Designing an antibody against an AlpA family regulator

This site poses a mixed chemical problem: a binder must cover hydrophobic side chains on helices, satisfy polar groups in a short loop, and accommodate an acidic tail. The target is an AlpA family transcriptional regulator from Roseobacteraceae, possibly just one domain of it, and the binder is an antibody Fv. Every structure and effect on binding described here comes from computation, not experiment.

Target sequence: MPDVPKLISVKETANLLSVSRATLYRIQKRDPRFPEPLHLSPGCVRWRADQISAYIKVLTPAEKCTEAD

Starting antibody: VH: QVQLVQSGAEVKKPGASVKVSCRASGYTSPIQYFSWVRQAPGQGLEWMGWILTLLGITDYSQKLQGRVTMTTDTSTNTVYMELRTLQSDDTAVYYCARIKSYMLGLRLILGIDVWGQGTTVTVSS VL: DVVMTQSPLSLPVTLGQPASISCRSSQSLRLSEDNTLLNWFQQGPGQSPRRLIYKASNRASGVPDRFSGSGSGTDFTLKISRVEAEDVGVYYCMQNLLSPRTFGGGTKVEIK

A model of the two together, with the target as the first chain:
Amino acid sequence: MPDVPKLISVKETANLLSVSRATLYRIQKRDPRFPEPLHLSPGCVRWRADQISAYIKVLTPAEKCTEAD
Amino acid sequence: QVQLVQSGAEVKKPGASVKVSCRASGYTSPIQYFSWVRQAPGQGLEWMGWILTLLGITDYSQKLQGRVTMTTDTSTNTVYMELRTLQSDDTAVYYCARIKSYMLGLRLILGIDVWGQGTTVTVSS
Amino acid sequence: DVVMTQSPLSLPVTLGQPASISCRSSQSLRLSEDNTLLNWFQQGPGQSPRRLIYKASNRASGVPDRFSGSGSGTDFTLKISRVEAEDVGVYYCMQNLLSPRTFGGGTKVEIK
Repeated sequence: MPDVPKLISVKETANLLSVSRATLYRIQKRDPRFPEPLHLSPGCVRWRADQISAYIKVLTPAEKCTEAD
Repeated sequence: QVQLVQSGAEVKKPGASVKVSCRASGYTSPIQYFSWVRQAPGQGLEWMGWILTLLGITDYSQKLQGRVTMTTDTSTNTVYMELRTLQSDDTAVYYCARIKSYMLGLRLILGIDVWGQGTTVTVSS
Repeated sequence: DVVMTQSPLSLPVTLGQPASISCRSSQSLRLSEDNTLLNWFQQGPGQSPRRLIYKASNRASGVPDRFSGSGSGTDFTLKISRVEAEDVGVYYCMQNLLSPRTFGGGTKVEIK
């Protein structure tokens, strides 16, 4: 069975993207490709971590290597 | 090997704006991210922010949010940093830097590895 | 913001002798067992910075093996096993875990 998708907070989402929370909100408002959040309850907003990671990989198809040359 | 060449020194009056350019050459694959870092005279390094060149997505230091704009021209491999409403404490050498990006698990890591030569911006009345 | 504190501020060294520079972060920089996101940069007099160490202990390409980095939590060390004249300059640590990225205040290495 595949693992249940991990749901992550606003802070955790910003950390995965390597940006500030302010920048996360700006991306969300300006980029229609940004994954839609899940509204679990009033005031409780989460994202699927796998969708955020997929967003990053599509926009920045980074090498799988480290910071090394 | 990657080289980053920046525009020349600037002298500005308080309240003006400055736009510094940084052109990349010598790369074998497209550079995805650039960072800007500044250094006031006799002081340490201060991170200003990063730009993702493909879509112009930026992350600015909160201190500079509202005064800084980073842009890119992918056709010339050039990034720009504009700082508005200059004051004397903005006098510094401004560096662009290449960022190598990679994933650790689900997390994007952005590491500075190559620096430009720096651009001196002097703000005086 | 993560505060990075370097010591000493100035480090006079004798050619051929070891040197050690300390960096402390206000929060752990460990992401995982082998991934502690601390970088070291060297800035020679009148020069732009260059990368020395990434992920706390990995030498960047072209960096001599006399440079080594260690540490895994909040306490980090850059060592130069035998100082050479070309090693003079200011050394900065930088945390690469959280936005905004922050640098230490620098350690000036001089030949005495």

Numbering is sequential along each chain. Antibody residues are labelled heavy-chain or light-chain, and all others belong to the target. Each variant is built on and compared with the reference, the best design so far, which is initially the starting antibody.

1. Q: Heavy-chain Tyr102 lies against Cys65, Thr66 and Glu67 and hydrogen-bonds to Glu67, while heavy-chain Arg107, also in CDR-H3, rests on Asn15 and Leu16. Do Y102A and R107H together compromise recognition of the target? A: Yes, predicted recognition is severely compromised. The variant cannot be placed with confidence. Alanine lacks the ring that meets the tail and histidine lacks arginine's reach, so either could be responsible.

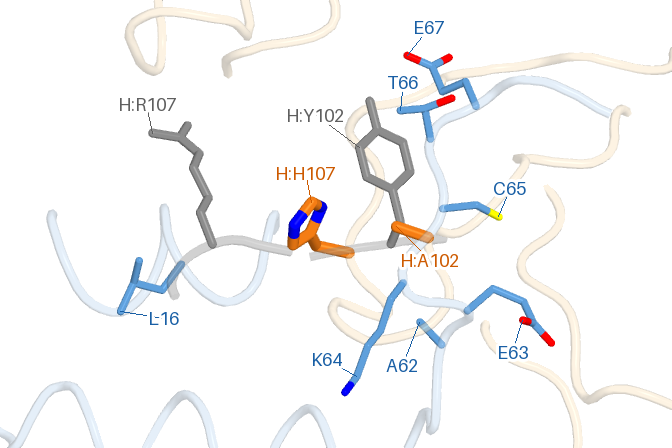
Heavy-chain Y102A and R107H, laid onto the reference pose near Leu16 and Cys65 to Glu67, with old side chains gray, new ones orange and target residues blue. Here and below, any dashes link polar atoms that lie close in one sampled model; some don't hold up in repeat predictions, and the text doesn't count them.

2. Q: In CDR-H2, heavy-chain Leu55 touches Leu59. Heavy-chain Asp59 sits against Val19 and Thr23, hydrogen-bonding to Thr23 and to the backbone and side chain of Ser20. Is binding worse or better with L55V and D59S? A: Worse, by prediction, and no reliable pose emerges. Both replacements are shorter and may fall short of their partners, but their effects cannot be separated.

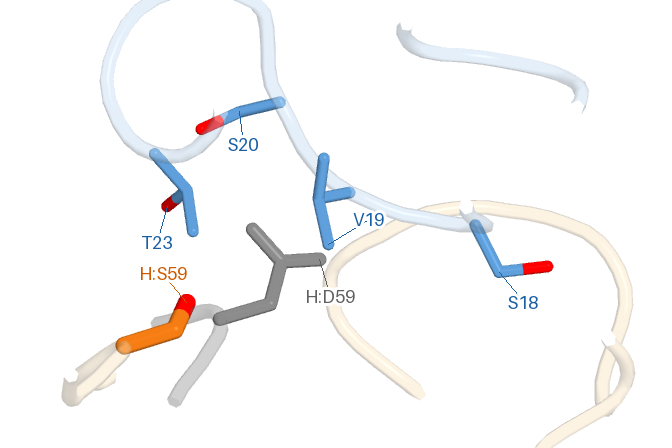
Heavy-chain D59S beside Val19, Ser20 and Thr23.

3. Q: Heavy-chain Leu108 in CDR-H3 forms a backbone-to-backbone hydrogen bond with Leu16 and nestles against Leu17 and Ile56. Light-chain Tyr54, in the framework, contacts Glu67 and Ala68. Estimate whether heavy-chain L108F with light-chain Y54H improves, impairs or maintains binding. A: It likely impairs binding greatly, leaving the modelled placement uncertain. Phenylalanine may crowd the backbone pairing, or histidine may cover the tail less well.

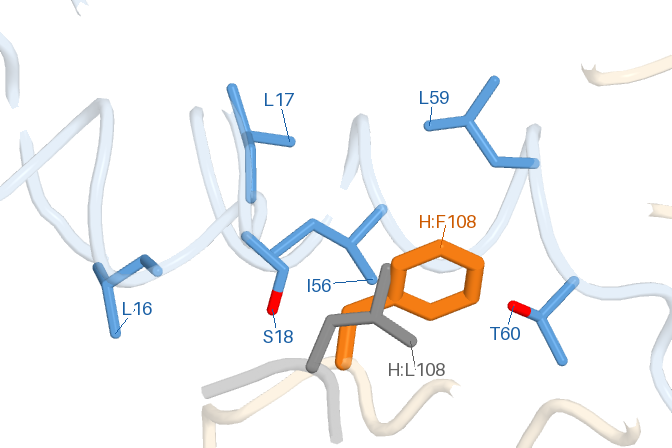
Heavy-chain L108F among Leu16, Leu17, Ile56 and Leu59.

4. Q: Heavy-chain Asp59 hydrogen-bonds to Ser20 and Thr23. Is the variant with D59G alone a stronger binder than the reference? A: No, it is predicted to be far weaker, with no dependable pose. This isolates the position. A carboxylate suits the backbone NH and hydroxyl groups where the target's loop enters a helix, and probably neither glycine nor serine can reproduce that network.

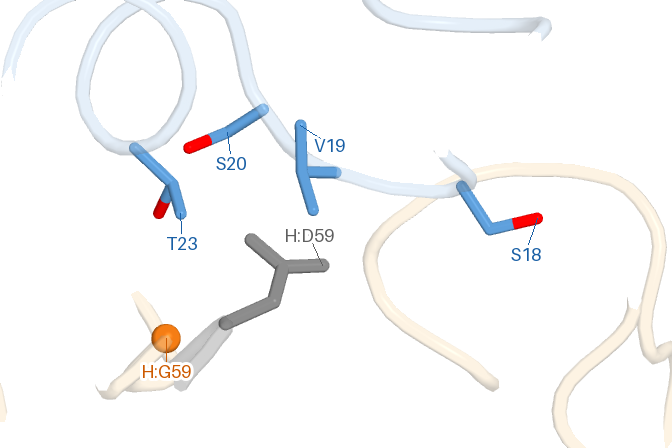
Heavy-chain D59G near Ser18, Val19, Ser20 and Thr23.

5. Q: Heavy-chain Arg107 contacts Asn15 and Leu16. Does R107F alone compromise recognition? A: Yes, computed recognition is compromised. Phenylalanine keeps only the Leu16 contact. Elsewhere, heavy-chain Leu55 leaves Leu59, whose backbone gains a hydrogen bond from heavy-chain Tyr33. A rigid ring may fit here less comfortably than a flexible chain, shifting the antibody.

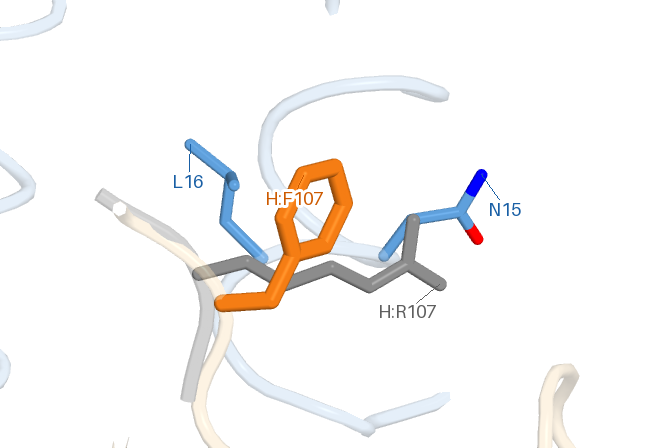
Heavy-chain R107F next to Asn15 and Leu16.

6. Q: Heavy-chain Ile57 in CDR-H2 leans on Ile27 in a target helix. Is binding worse or better with I57S? A: Much worse in the prediction, which finds no convincing arrangement of the complex. A small, polar serine presumably leaves uncovered the hydrophobic surface that isoleucine buries.

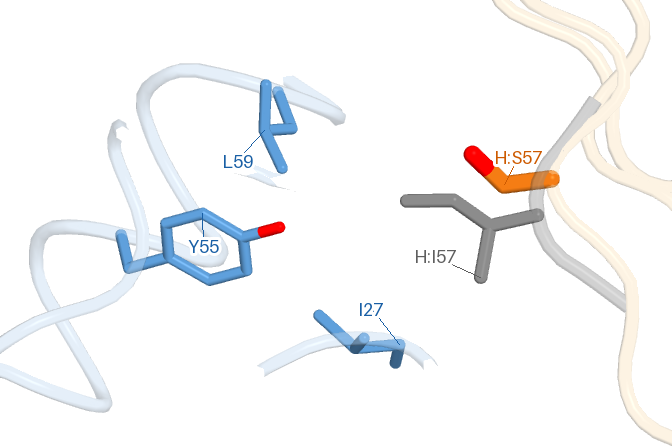
Heavy-chain I57S, laid onto the reference pose near Ile27, Tyr55 and Leu59.

7. Q: Heavy-chain Ile109 in CDR-H3 only grazes Glu67. Estimate whether I109Y improves, impairs or maintains binding. A: It likely maintains binding, and the reference stays. The tyrosine finds no consistent partner. Heavy-chain Tyr33 gains a hydrogen bond to the Leu59 backbone and the heavy-chain Leu108 backbone gains one to Ser18, while heavy-chain Arg107 loses Asn15 and light-chain Arg101 loses its bond to Ser18. These shifts may cancel.

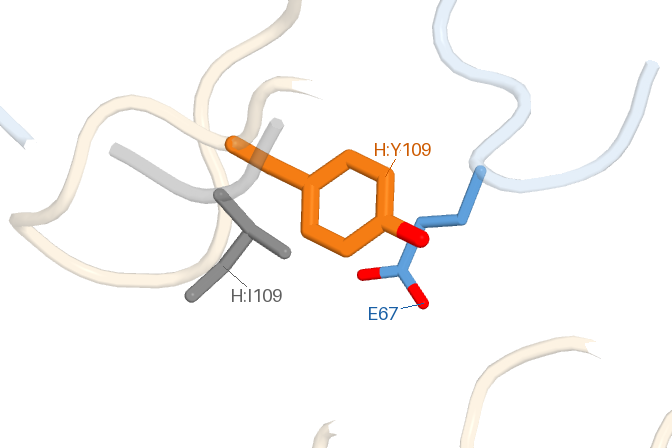
Heavy-chain I109Y near Glu67.

8. Q: Heavy-chain Thr58 in CDR-H2 brushes Thr23 and Arg26, and heavy-chain Gly111 in CDR-H3 hardly reaches Glu67. Is the variant with T58G and G111R a stronger binder than the reference? A: Yes, it is predicted to be far stronger and becomes the reference, carrying both substitutions forward. Heavy-chain Arg111 forms a salt bridge with Asp69 and a hydrogen bond to the Glu67 backbone. The heavy-chain Gly58 backbone bonds to Arg26, and heavy-chain Leu55 gains contact with Ile27 and Asp31 and a backbone bond to Arg30. Light-chain Tyr54 loses Ala68, and light-chain Ser99 eases off Val19. Arginine complements the acidic tail and glycine may let CDR-H2 settle closer, but neither can be credited alone.

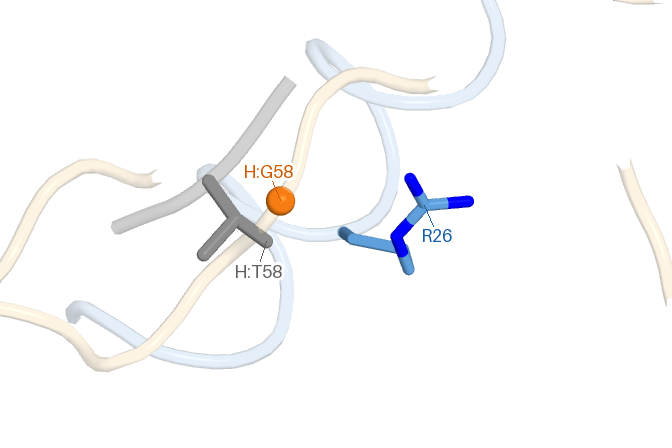
Heavy-chain T58G beside Arg26.

9. Q: In this reference, heavy-chain Tyr102 rests on Thr66 and Glu67, while heavy-chain Arg107 touches Asn15 and Leu16 and bonds to the Asn15 backbone. Do Y102H and R107Y compromise recognition? A: Yes, severely, according to the prediction, and the pose becomes unreliable. Tyrosine repeats the pattern of rings faring poorly at heavy-chain position 107, although the smaller histidine may also cover less of the tail.

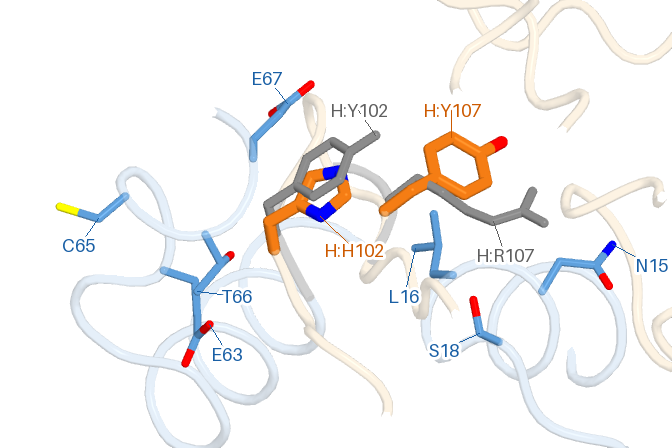
Heavy-chain R107Y and Y102H with Asn15, Leu16, Thr66 and Glu67.

10. Q: Heavy-chain Ser101 in CDR-H3 skims Cys65, and light-chain Ser99 in CDR-L3 skims Val19 and Ser20. Is binding worse or better with heavy-chain S101G and light-chain S99N? A: Worse, as modelled. The glycine just reaches Thr60, the asparagine hydrogen-bonds to the Ser18 backbone, and heavy-chain Asp113 is no longer close to the like charge of Asp69. These changes look helpful, so the contacts do not explain the loss.

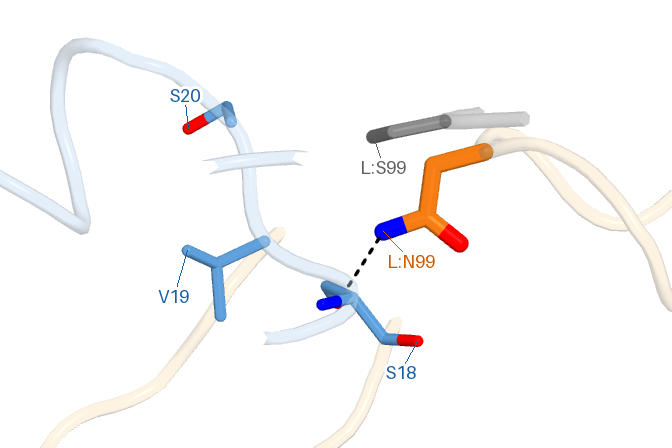
Light-chain S99N beside Ser18, Val19 and Ser20.

11. Q: The same serines sit at the margins, near Cys65 and near Val19 and Ser20. Estimate whether heavy-chain S101T with light-chain S99R improves, impairs or maintains binding. A: It likely impairs binding. The threonine grazes Thr60 and the arginine lies against Val19 and Ser20, but heavy-chain Leu52, Tyr102 and Leu106 lose contact with Leu59, Thr66 and Ser53, respectively. Both variants at these positions enlarge light-chain Ser99 and replace heavy-chain Ser101, and either change might disturb the fit.

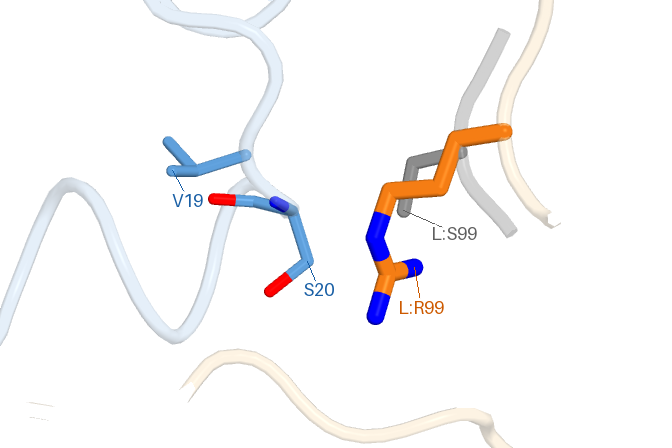
Light-chain S99R beside Val19 and Ser20.

12. Q: Light-chain Ser61 in CDR-L2 touches Asp69 and hydrogen-bonds to it through its own backbone. Is the S61H variant a stronger binder than the reference? A: No, it is predicted to be about equivalent and is not kept. Histidine preserves both interactions, probably because a backbone bond depends little on the side chain.

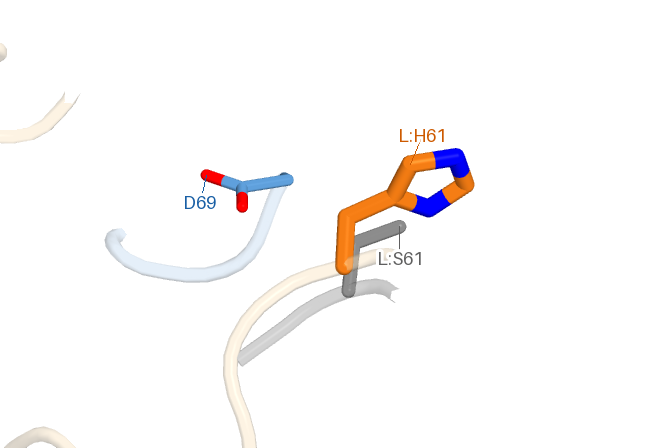
Light-chain S61H next to Asp69.

13. Q: Light-chain Arg101 in CDR-L3 now makes only glancing contact with Ser18. Does R101H compromise recognition? A: Yes, predicted recognition suffers. Histidine has no stable target contact, and the hydrogen bonds from heavy-chain Trp50 to the Ser18 backbone and from heavy-chain Lys100 to the Thr66 backbone disappear. The arginine may help by positioning neighbouring loops.

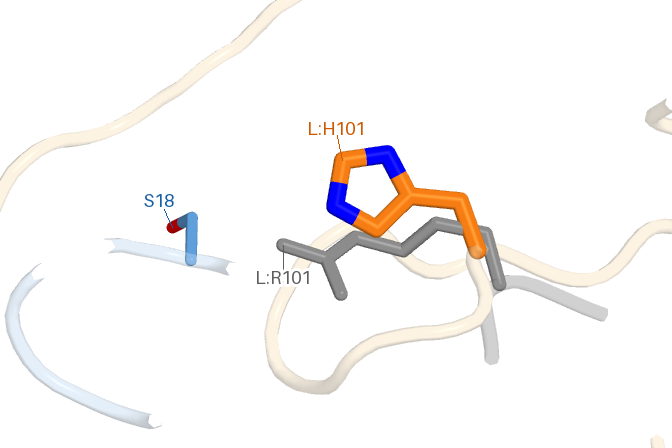
Light-chain R101H near Ser18.

14. Q: Heavy-chain Gly56 in CDR-H2 lightly touches Arg30. Is binding worse or better with G56V? A: Neither; computed binding is essentially unchanged, and glycine stays. The valine's backbone hydrogen-bonds to Arg30, but that bond may be too exposed to add much.

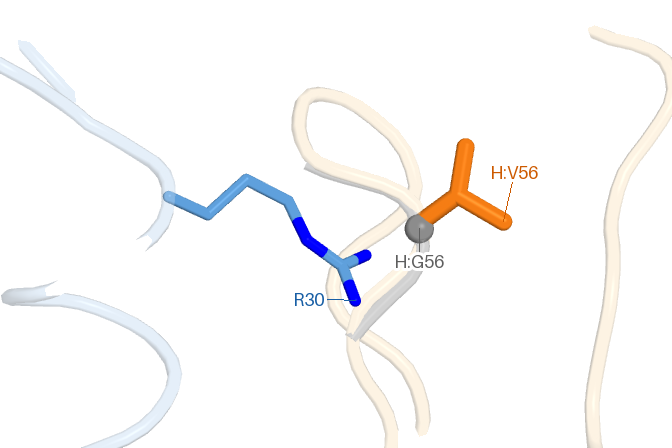
Heavy-chain G56V beside Arg30.

15. Q: Heavy-chain Arg107 contacts Asn15 and Leu16 and bonds to the Asn15 backbone. Estimate whether R107M improves, impairs or maintains binding. A: It likely improves binding, and this variant becomes the reference. Methionine keeps Leu16 but gives up Asn15, and heavy-chain Leu106 loses Ser53. Phenylalanine also keeps only Leu16 yet fares worse, so the contacts alone do not explain the gain. Methionine plausibly retains arginine's flexibility without bringing a charge to a hydrophobic surface.

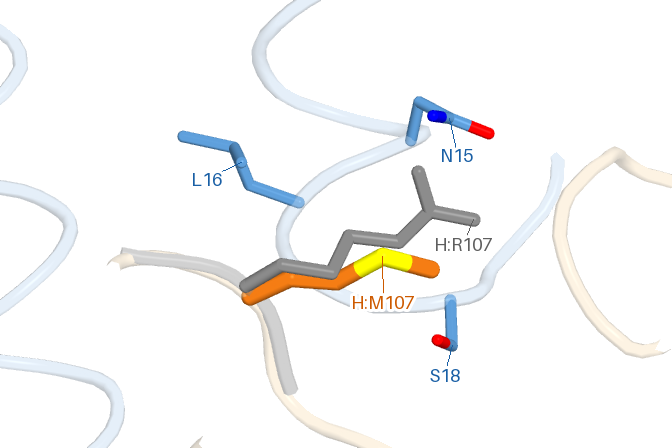
Heavy-chain R107M with Asn15, Leu16 and Ser18.

The best design overall carries heavy-chain T58G, R107M and G111R. It is predicted to bind far better than the starting antibody, with moderate confidence in the modelled interface.

Final antibody: VH: QVQLVQSGAEVKKPGASVKVSCRASGYTSPIQYFSWVRQAPGQGLEWMGWILTLLGIGDYSQKLQGRVTMTTDTSTNTVYMELRTLQSDDTAVYYCARIKSYMLGLMLILRIDVWGQGTTVTVSS VL: DVVMTQSPLSLPVTLGQPASISCRSSQSLRLSEDNTLLNWFQQGPGQSPRRLIYKASNRASGVPDRFSGSGSGTDFTLKISRVEAEDVGVYYCMQNLLSPRTFGGGTKVEIK

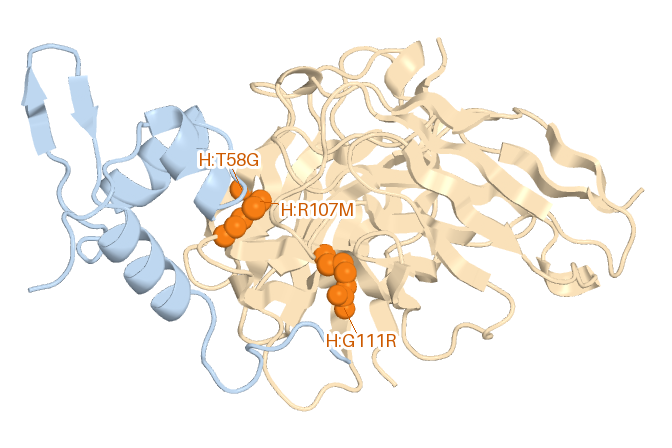
The whole final complex, with the target pale blue, the antibody pale orange and side chains that differ from the start as orange spheres.

The predictions favor a carboxylate at heavy-chain position 59 for Ser20 and Thr23, a hydrophobic side chain at heavy-chain 57 for Ile27, and a flexible, uncharged one at heavy-chain 107 for Leu16. As a pair, they favor heavy-chain Gly58 near Arg26 and heavy-chain Arg111 facing the acidic tail. Light-chain Arg101 is worth keeping near Ser18. So, less certainly, are heavy-chain Leu55 and Leu108 on the hydrophobic surfaces and heavy-chain Tyr102 and light-chain Tyr54 along the tail, none of which is changed alone.

The predictions disfavor stripping the heavy-chain 57 or 59 side chain, putting a ring at heavy-chain 107, and replacing heavy-chain Ser101 and light-chain Ser99 together. Heavy-chain 56 and 109 and light-chain 61 tolerate the substitutions tried, without an expected gain.